Q: How does a binder cover a strip of greasy helical surface while accommodating the charges of both signs around it? That is the problem posed by an ArnR1-like winged helix-turn-helix domain-containing protein from a Candidatus Bathyarchaeota archaeon.

Target: MRRSRLEIIRGILETARRGATKTQIVYKSNLNFKLADECLARLLKAGYITVHQGNDGRAQFSTTEKGMSFLIELTRLAKAVDEIMNLEEEDKPVEPVSKLGKSY

Starting 76-residue minibinder: SEEEEARRRRRKLRRARRILRKQGVPDPEAYAEEAWERYEILADPEESPEEGEALFHAILLVLIREARRERRRRRQ

Predicted structure:
Amino acid sequence: MRRSRLEIIRGILETARRGATKTQIVYKSNLNFKLADECLARLLKAGYITVHQGNDGRAQFSTTEKGMSFLIELTRLAKAVDEIMNLEEEDKPVEPVSKLGKSY
Amino acid sequence: SEEEEARRRRRKLRRARRILRKQGVPDPEAYAEEAWERYEILADPEESPEEGEALFHAILLVLIREARRERRRRRQ
């Protein structure tokens, strides 16, 4: 089952709270490097993360205060999306498939 | 194409500005741009049109709530 982009972004922001290299983000979030590069570029542009050179010479990504605020709002946003989509689904007599950690 | 993507963006921004103005949000242009930035970060490339519209709508609702909270805070 494919994770939503919202779940991926939440994972990246969580992982980078205390600083993380791109490799750590890729591994922890189970991404490929191309997708990780795309997400990190967009998060950097929005000011949700920053980057600096770590002690080992590798880039370290850190979630900013703005990024932490966004991370908190992602939970509310996910619920809002689920409520909108769930209203359409509740009009149908179909048993839901149990899927932990996924939104549709 | 880049032209089609730009057209979709302009359409969403026009709609966002219209909704934000109707809701009395100050500076609807700025809030519409913020909505697009959040949508661009969160939108799944393989989303259905319905999923994309739900996401954009949810972002607008969150931003309207943020704008109302900020307005109330300033009046206190």
């Amino acid at each position: 089952m494919r994770r939503s982009r919202l779940e991926i972004i939440r994972g990246i922001l969580e992982t980078a709270r205390r600083g993380a290299t791109k490799t750590q983000i890729v591994y922890k979030s189970n991404l490929n490097f191309k997708l990780a590069d795309e997400c990190l570029a967009r998060l950097l542009k929005a000011g949700y993360i920053t980057v600096h050179q770590g002690n080992d010479g590798r880039a370290q990504f850190s979630t900013t205060e703005k990024g932490m605020s966004f991370l908190i709002e992602l939970t509310r946003l996910a619920k809002a999306v689920d409520e909108i989509m769930n209203l359409e689904e509740e009009d149908k007599p179909v048993e839901p498939v149990s899927k932990l950690g996924k939104s549709y | 194409s880049e032209e089609e993507e730009a057209r979709r963006r302009r359409r969403k921004l026009r709609r966002a500005r219209r909704i934000l103005r109707k809701q009395g949000v100050p500076d609807p242009e700025a809030y519409a741009e913020e909505a697009w930035e959040r949508y661009e970060i969160l939108a799944d490339p393989e989303e259905s049109p319905e999923e994309g519209e739900a996401l954009f709508h949810a972002i607008l609702l969150v931003l309207i709530r943020e704008a109302r909270r900020e307005r109330r805070r300033r009046r206190q």

A: It has to match both shape and charge. All structures and binding effects here are computed, not measured. Each design is compared with the baseline, the best design so far.

Q: Is the binder worse than the baseline after L42A and E66D?

A: Yes, it is predicted to bind far worse. In binder helix 2, Leu42 rests against target Leu6, Ile9, Phe70 and Leu74, whereas alanine reaches only Leu6. That loss probably outweighs any relief from Asp66 avoiding the like charge of target Glu73, though the effects are not separated.

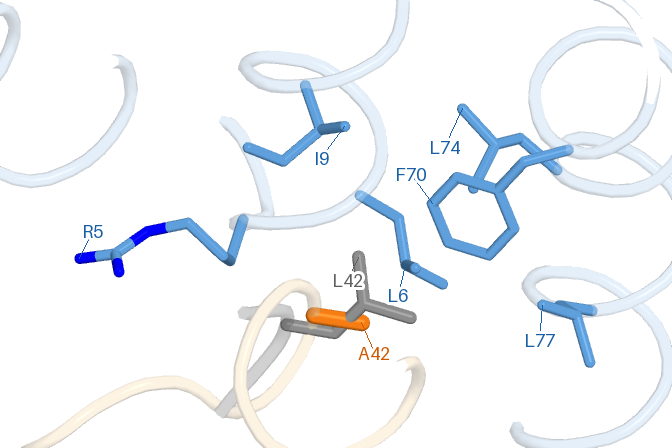
L42A near target Leu6, Ile9, Phe70 and Leu74, with the old side chain gray, the new one orange and target residues blue. Each close-up shows one of several predicted models, with close polar atoms joined by dashes; some don't hold up in repeat predictions, and the text doesn't count them.

Q: True or false: with R38M and R65K, the binder no longer matches the baseline.

A: True, predicted binding falls. Methionine keeps the contact with target Phe70, but Lys65 gives up arginine's contact with target Arg76. Binder Ala54 also leaves target Ile84 and Met85, which may contribute.

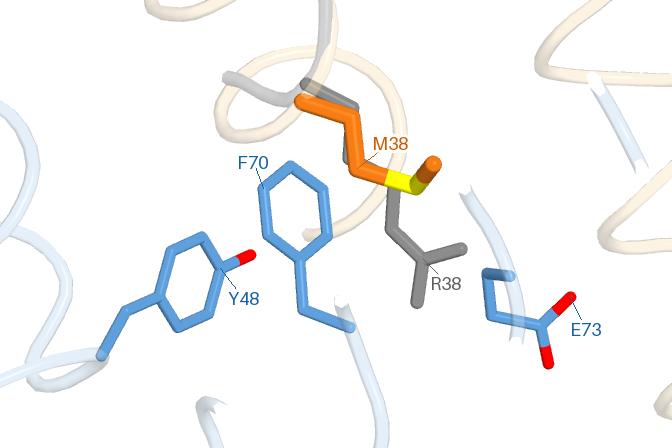
R38M near target Tyr48, Phe70 and Glu73.

Q: Characterise the outcome of A54R with A58N.

A: Severely impaired binding is predicted. These helix 3 alanines face target Ala80, Val81, Ile84 and Met85. Larger polar groups plausibly suit that nonpolar surface poorly, but the binder cannot be placed reliably enough to describe new contacts.

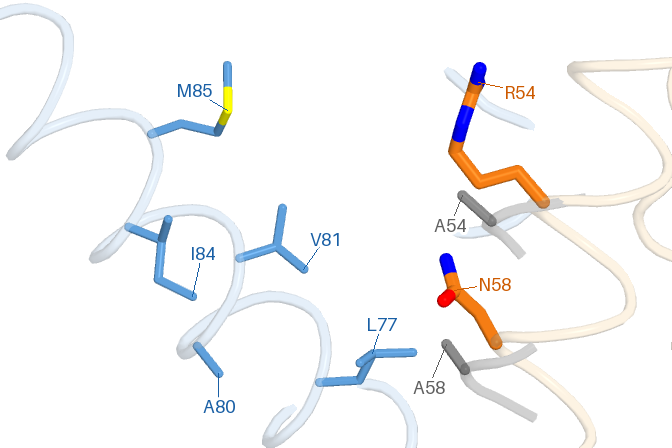
A54R and A58N with target Leu77, Ala80, Val81, Ile84 and Met85.

Q: Do E47D and A58G reduce binding?

A: No, they increase predicted binding, and both enter the baseline. Binder loop residue 47 has no stable partner before or after. Gly58 only grazes target Leu77, Ala80 and Ile84, where alanine pressed against Ala80 and Val81. Removing the methyl might ease the fit, but the contacts do not establish why.

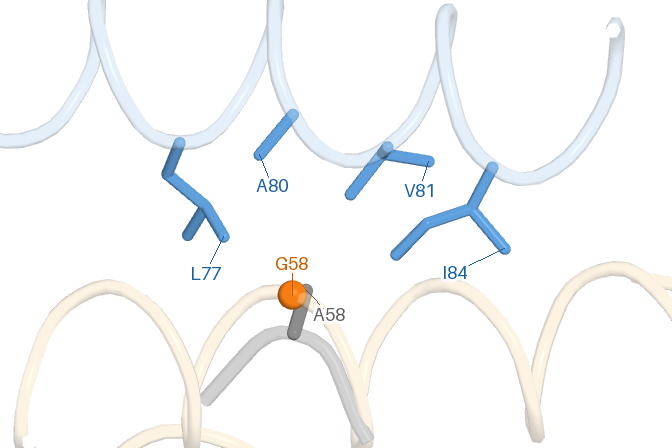
A58G near target Leu77, Ala80, Val81 and Ile84.

Q: Does A54I make a worse binder than this baseline?

A: Yes, modelled binding is weaker. Isoleucine meets the same target residues as alanine, Ile84 and Met85, while binder Arg69 comes near target Arg76. That repulsion may be the cost.

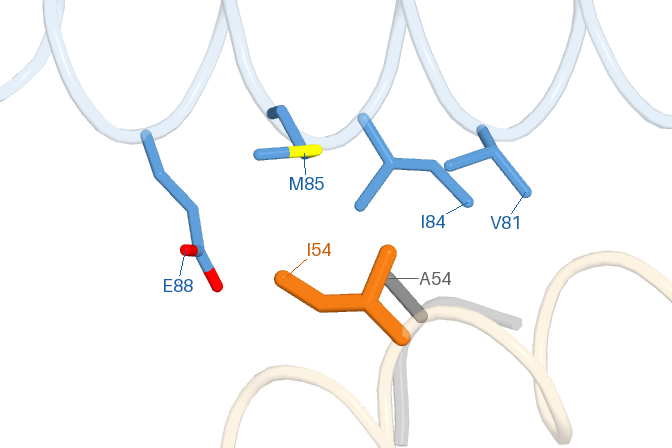
A54I near target Val81, Ile84, Met85 and Glu88.

Q: True or false: E34G leaves the binder binding less well.

A: False; it is predicted to bind better, and Gly34 is kept. A hydrogen bond to target Tyr48 disappears, but binder Arg38 and Arg65 form salt bridges with target Glu73 and Glu83, respectively, and binder Glu40 gains a backbone hydrogen bond to target Arg42. Arg65 also leaves target Arg76. Glycine may let the binder settle into better charge pairing.

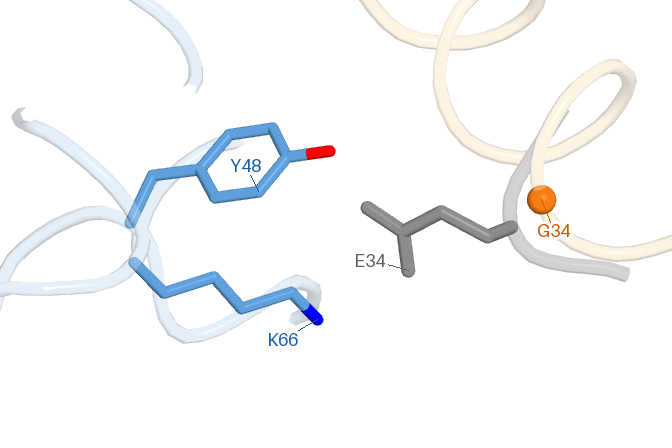
E34G near target Tyr48 and Lys66.

Q: How would you characterise R38H with E50M?

A: Greatly impaired binding, as modelled. His38 still touches target Phe70 but loses the bridge to Glu73, and binder Arg65 loses target Glu83. Met50 replaces a repulsion from target Glu88 with packing on Met85 and Glu88, apparently too little compensation.

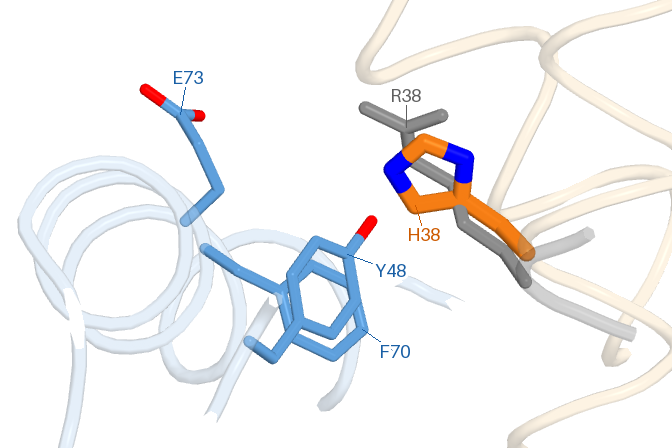
R38H near target Tyr48, Phe70 and Glu73.

Q: Do D47T and R65K reduce binding?

A: Yes, predicted binding drops. In this baseline, binder Asp47 pairs with target Arg2, and binder Arg65 with target Glu83. Neither replacement holds a partner. Threonine lacks the charge, and lysine may lack the reach.

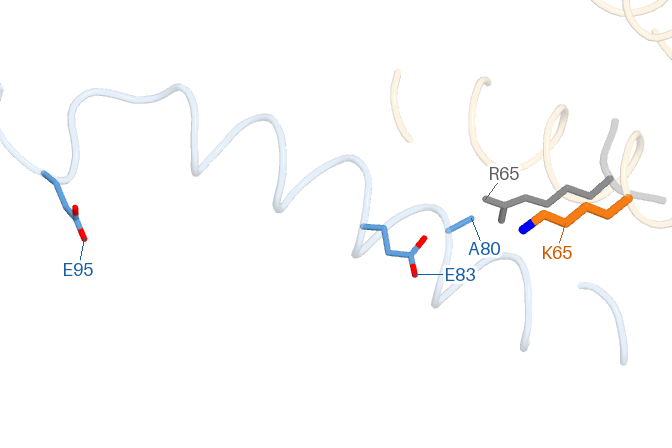
R65K near target Ala80, Glu83 and Glu95.

Q: Is the binder worse after L42Q and R65K?

A: Yes, far worse in the prediction, with no dependable binding arrangement. Glutamine puts a polar amide where leucine met the hydrophobic cluster around target Phe70, which is probably costly. The lysine also replaces the partner of target Glu83, so either substitution could contribute.

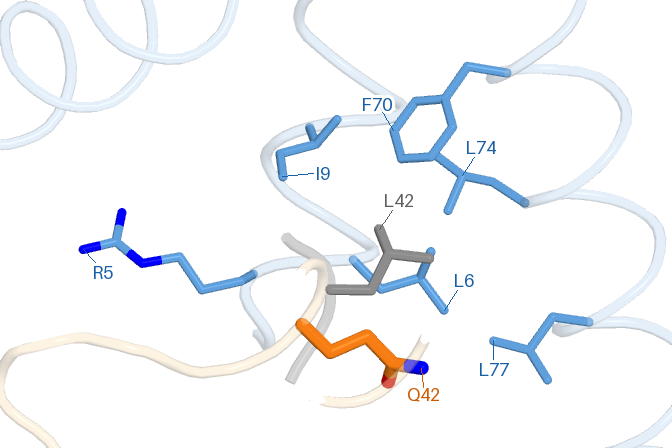
L42Q with target Leu6, Ile9, Phe70 and Leu74.

Q: True or false: with G58L and E66R, binding falls below the baseline.

A: True, by a large predicted margin. Arg66 bridges to target Glu73, where glutamate paired with target Arg76. Leu58 merely brushes target Leu77, and binder Ala54, Ile59 and Val62 all lose contacts, suggesting that its bulk props helix 3 away.

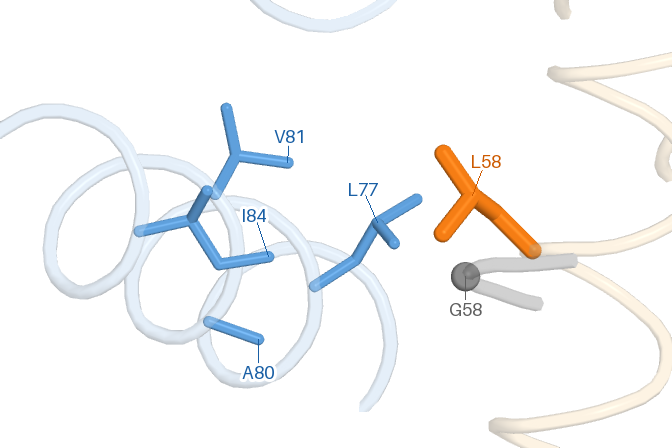
G58L near target Leu77, Ala80, Val81 and Ile84.

Q: What is the outcome of Q23A with R38M?

A: Sharply impaired predicted binding. Binder position 23 makes no lasting contact either way. Met38 retains target Phe70 but cannot form a salt bridge with Glu73, and the bridges from binder Glu37 to target Lys66 and binder Arg65 to target Glu83 vanish too. Packing alone seems insufficient at position 38.

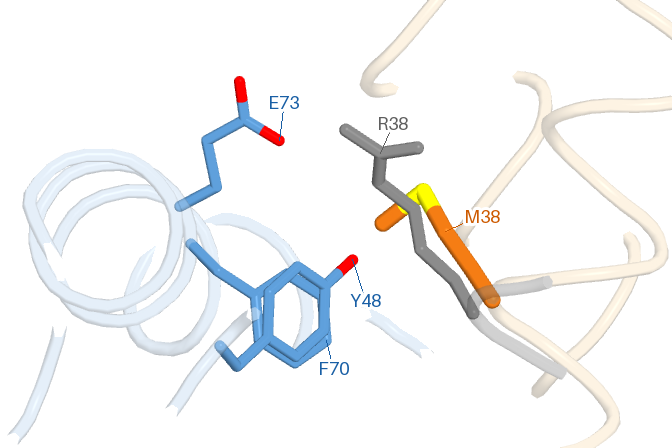
R38M beside target Tyr48, Phe70 and Glu73.

Q: Does E33R reduce binding?

A: No, computed binding roughly holds, and the baseline stays. Neither side chain steadily engages the target, which probably explains why reversing the charge matters little.

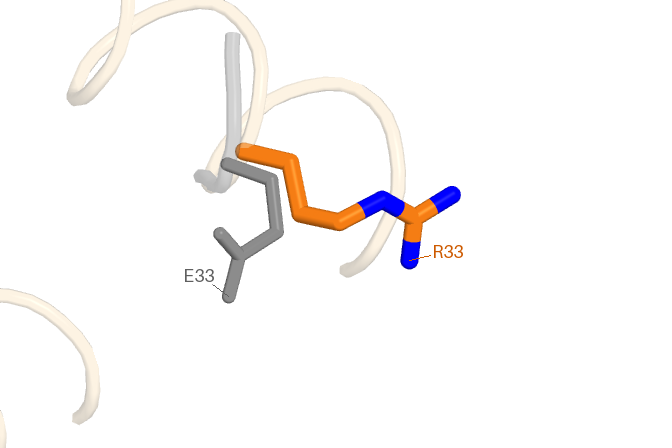
E33R, with no target residue close enough to draw.

Q: Is the binder worse after A54I and E66R together?

A: No, it is predicted to bind better, and both are carried forward. Ile54 touches target Ile84 and Met85, where this baseline's alanine reaches only Met85. Binder position 66 switches its salt bridge from target Arg76 to Glu73, and binder Ile41 gains target Leu43. Both substitutions appear in earlier, weaker designs, so their value seems to depend on context, and neither earns sole credit.

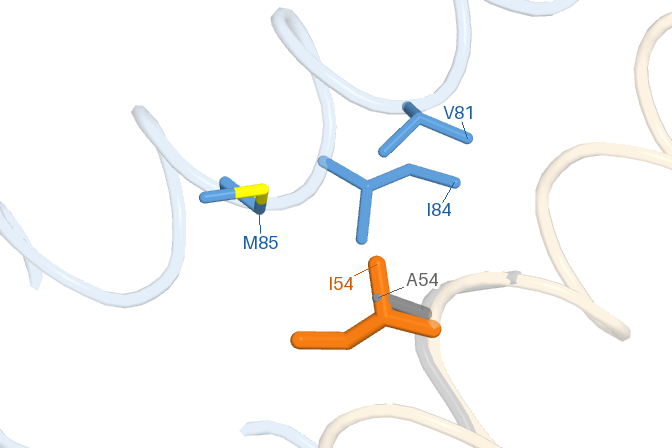
A54I near target Val81, Ile84 and Met85.

Q: True or false: with D44M and I54W, the binder no longer binds as well.

A: True, it is expected to bind less well. Trp54 keeps isoleucine's partners and adds target Glu88. However, Met44 forfeits aspartate's bridges to target Arg2 and Arg5, and binder Asp47 loses Arg2 too. The lost loop charge pairing is a likely cause.

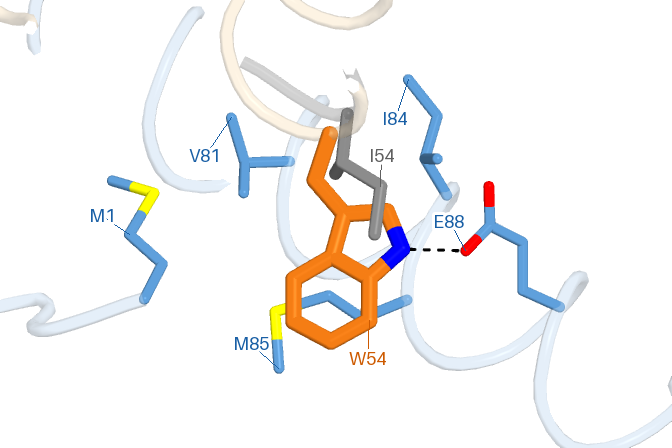
I54W near target Met1, Val81, Ile84, Met85 and Glu88.

Q: Characterise the outcome of D47E.

A: Essentially unchanged predicted binding, so Asp47 stays. Glutamate keeps the charge but only skims target Arg2, suggesting that this particular bridge is dispensable.

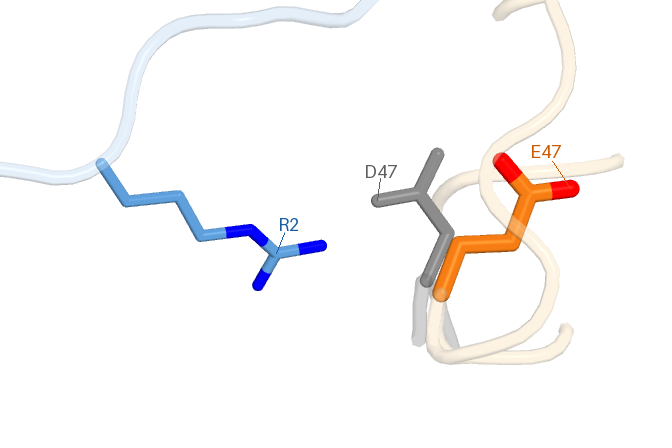
D47E near target Arg2.

Q: Does R69E reduce binding?

A: Yes, it reduces modelled binding, although Glu69 turns a repulsion from target Arg76 into a salt bridge. Binder Arg65 meanwhile leaves target Glu83 and sits near Arg76, which may outweigh the local gain.

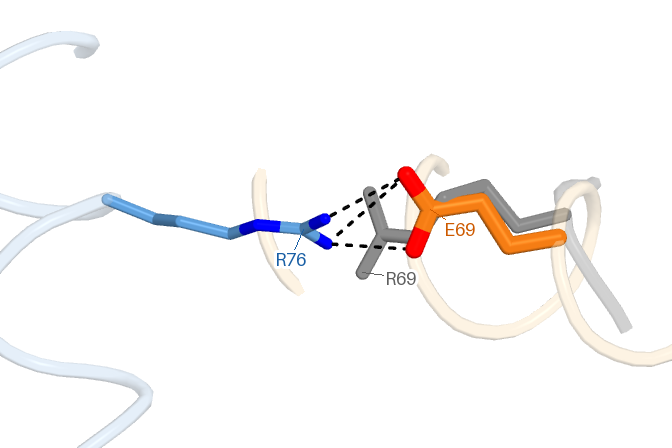
R69E near target Arg76.

Q: Which design is best overall?

A: The one carrying E34G, E47D, A54I, A58G and E66R. It has a confidently modelled interface and is predicted to bind far better than the start.

Its sequence: SEEEEARRRRRKLRRARRILRKQGVPDPEAYAEGAWERYEILADPEDSPEEGEILFHGILLVLIRRARRERRRRRQ

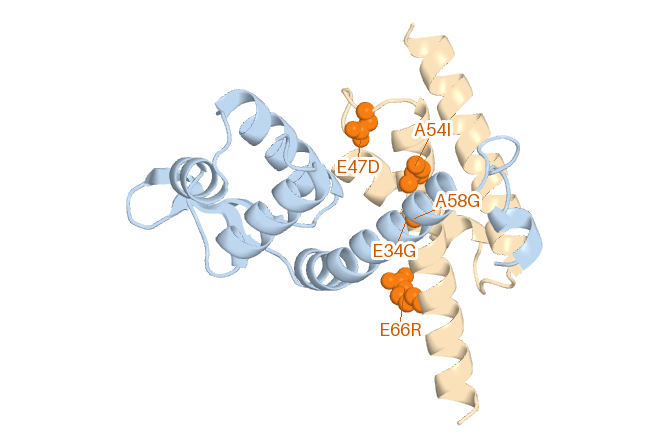
The final complex, with the target pale blue, the binder pale orange and side chains that differ from the start as orange spheres.

Q: What does this target want from a binder?

A: The predictions favor a hydrophobic core: binder Ile41 and Leu42 against the patch around target Ile9 and Phe70, and binder Ile59 and Val62 on target Leu77. They favor glycine at binder positions 34 and 58, and Ile54 against target Ile84 and Met85 in the company of binder Gly34 and Arg66.

Around that core, they favor an acidic binder loop, with Asp44 facing target Arg2 and Arg5, and binder arginines at 38 and 66 for target Glu73 and at 65 for target Glu83. They disfavor designs that make binder position 42 small or polar, enlarge 58, neutralise the loop, or replace Arg38 or Arg65, and they caution against adding one salt bridge at the expense of another.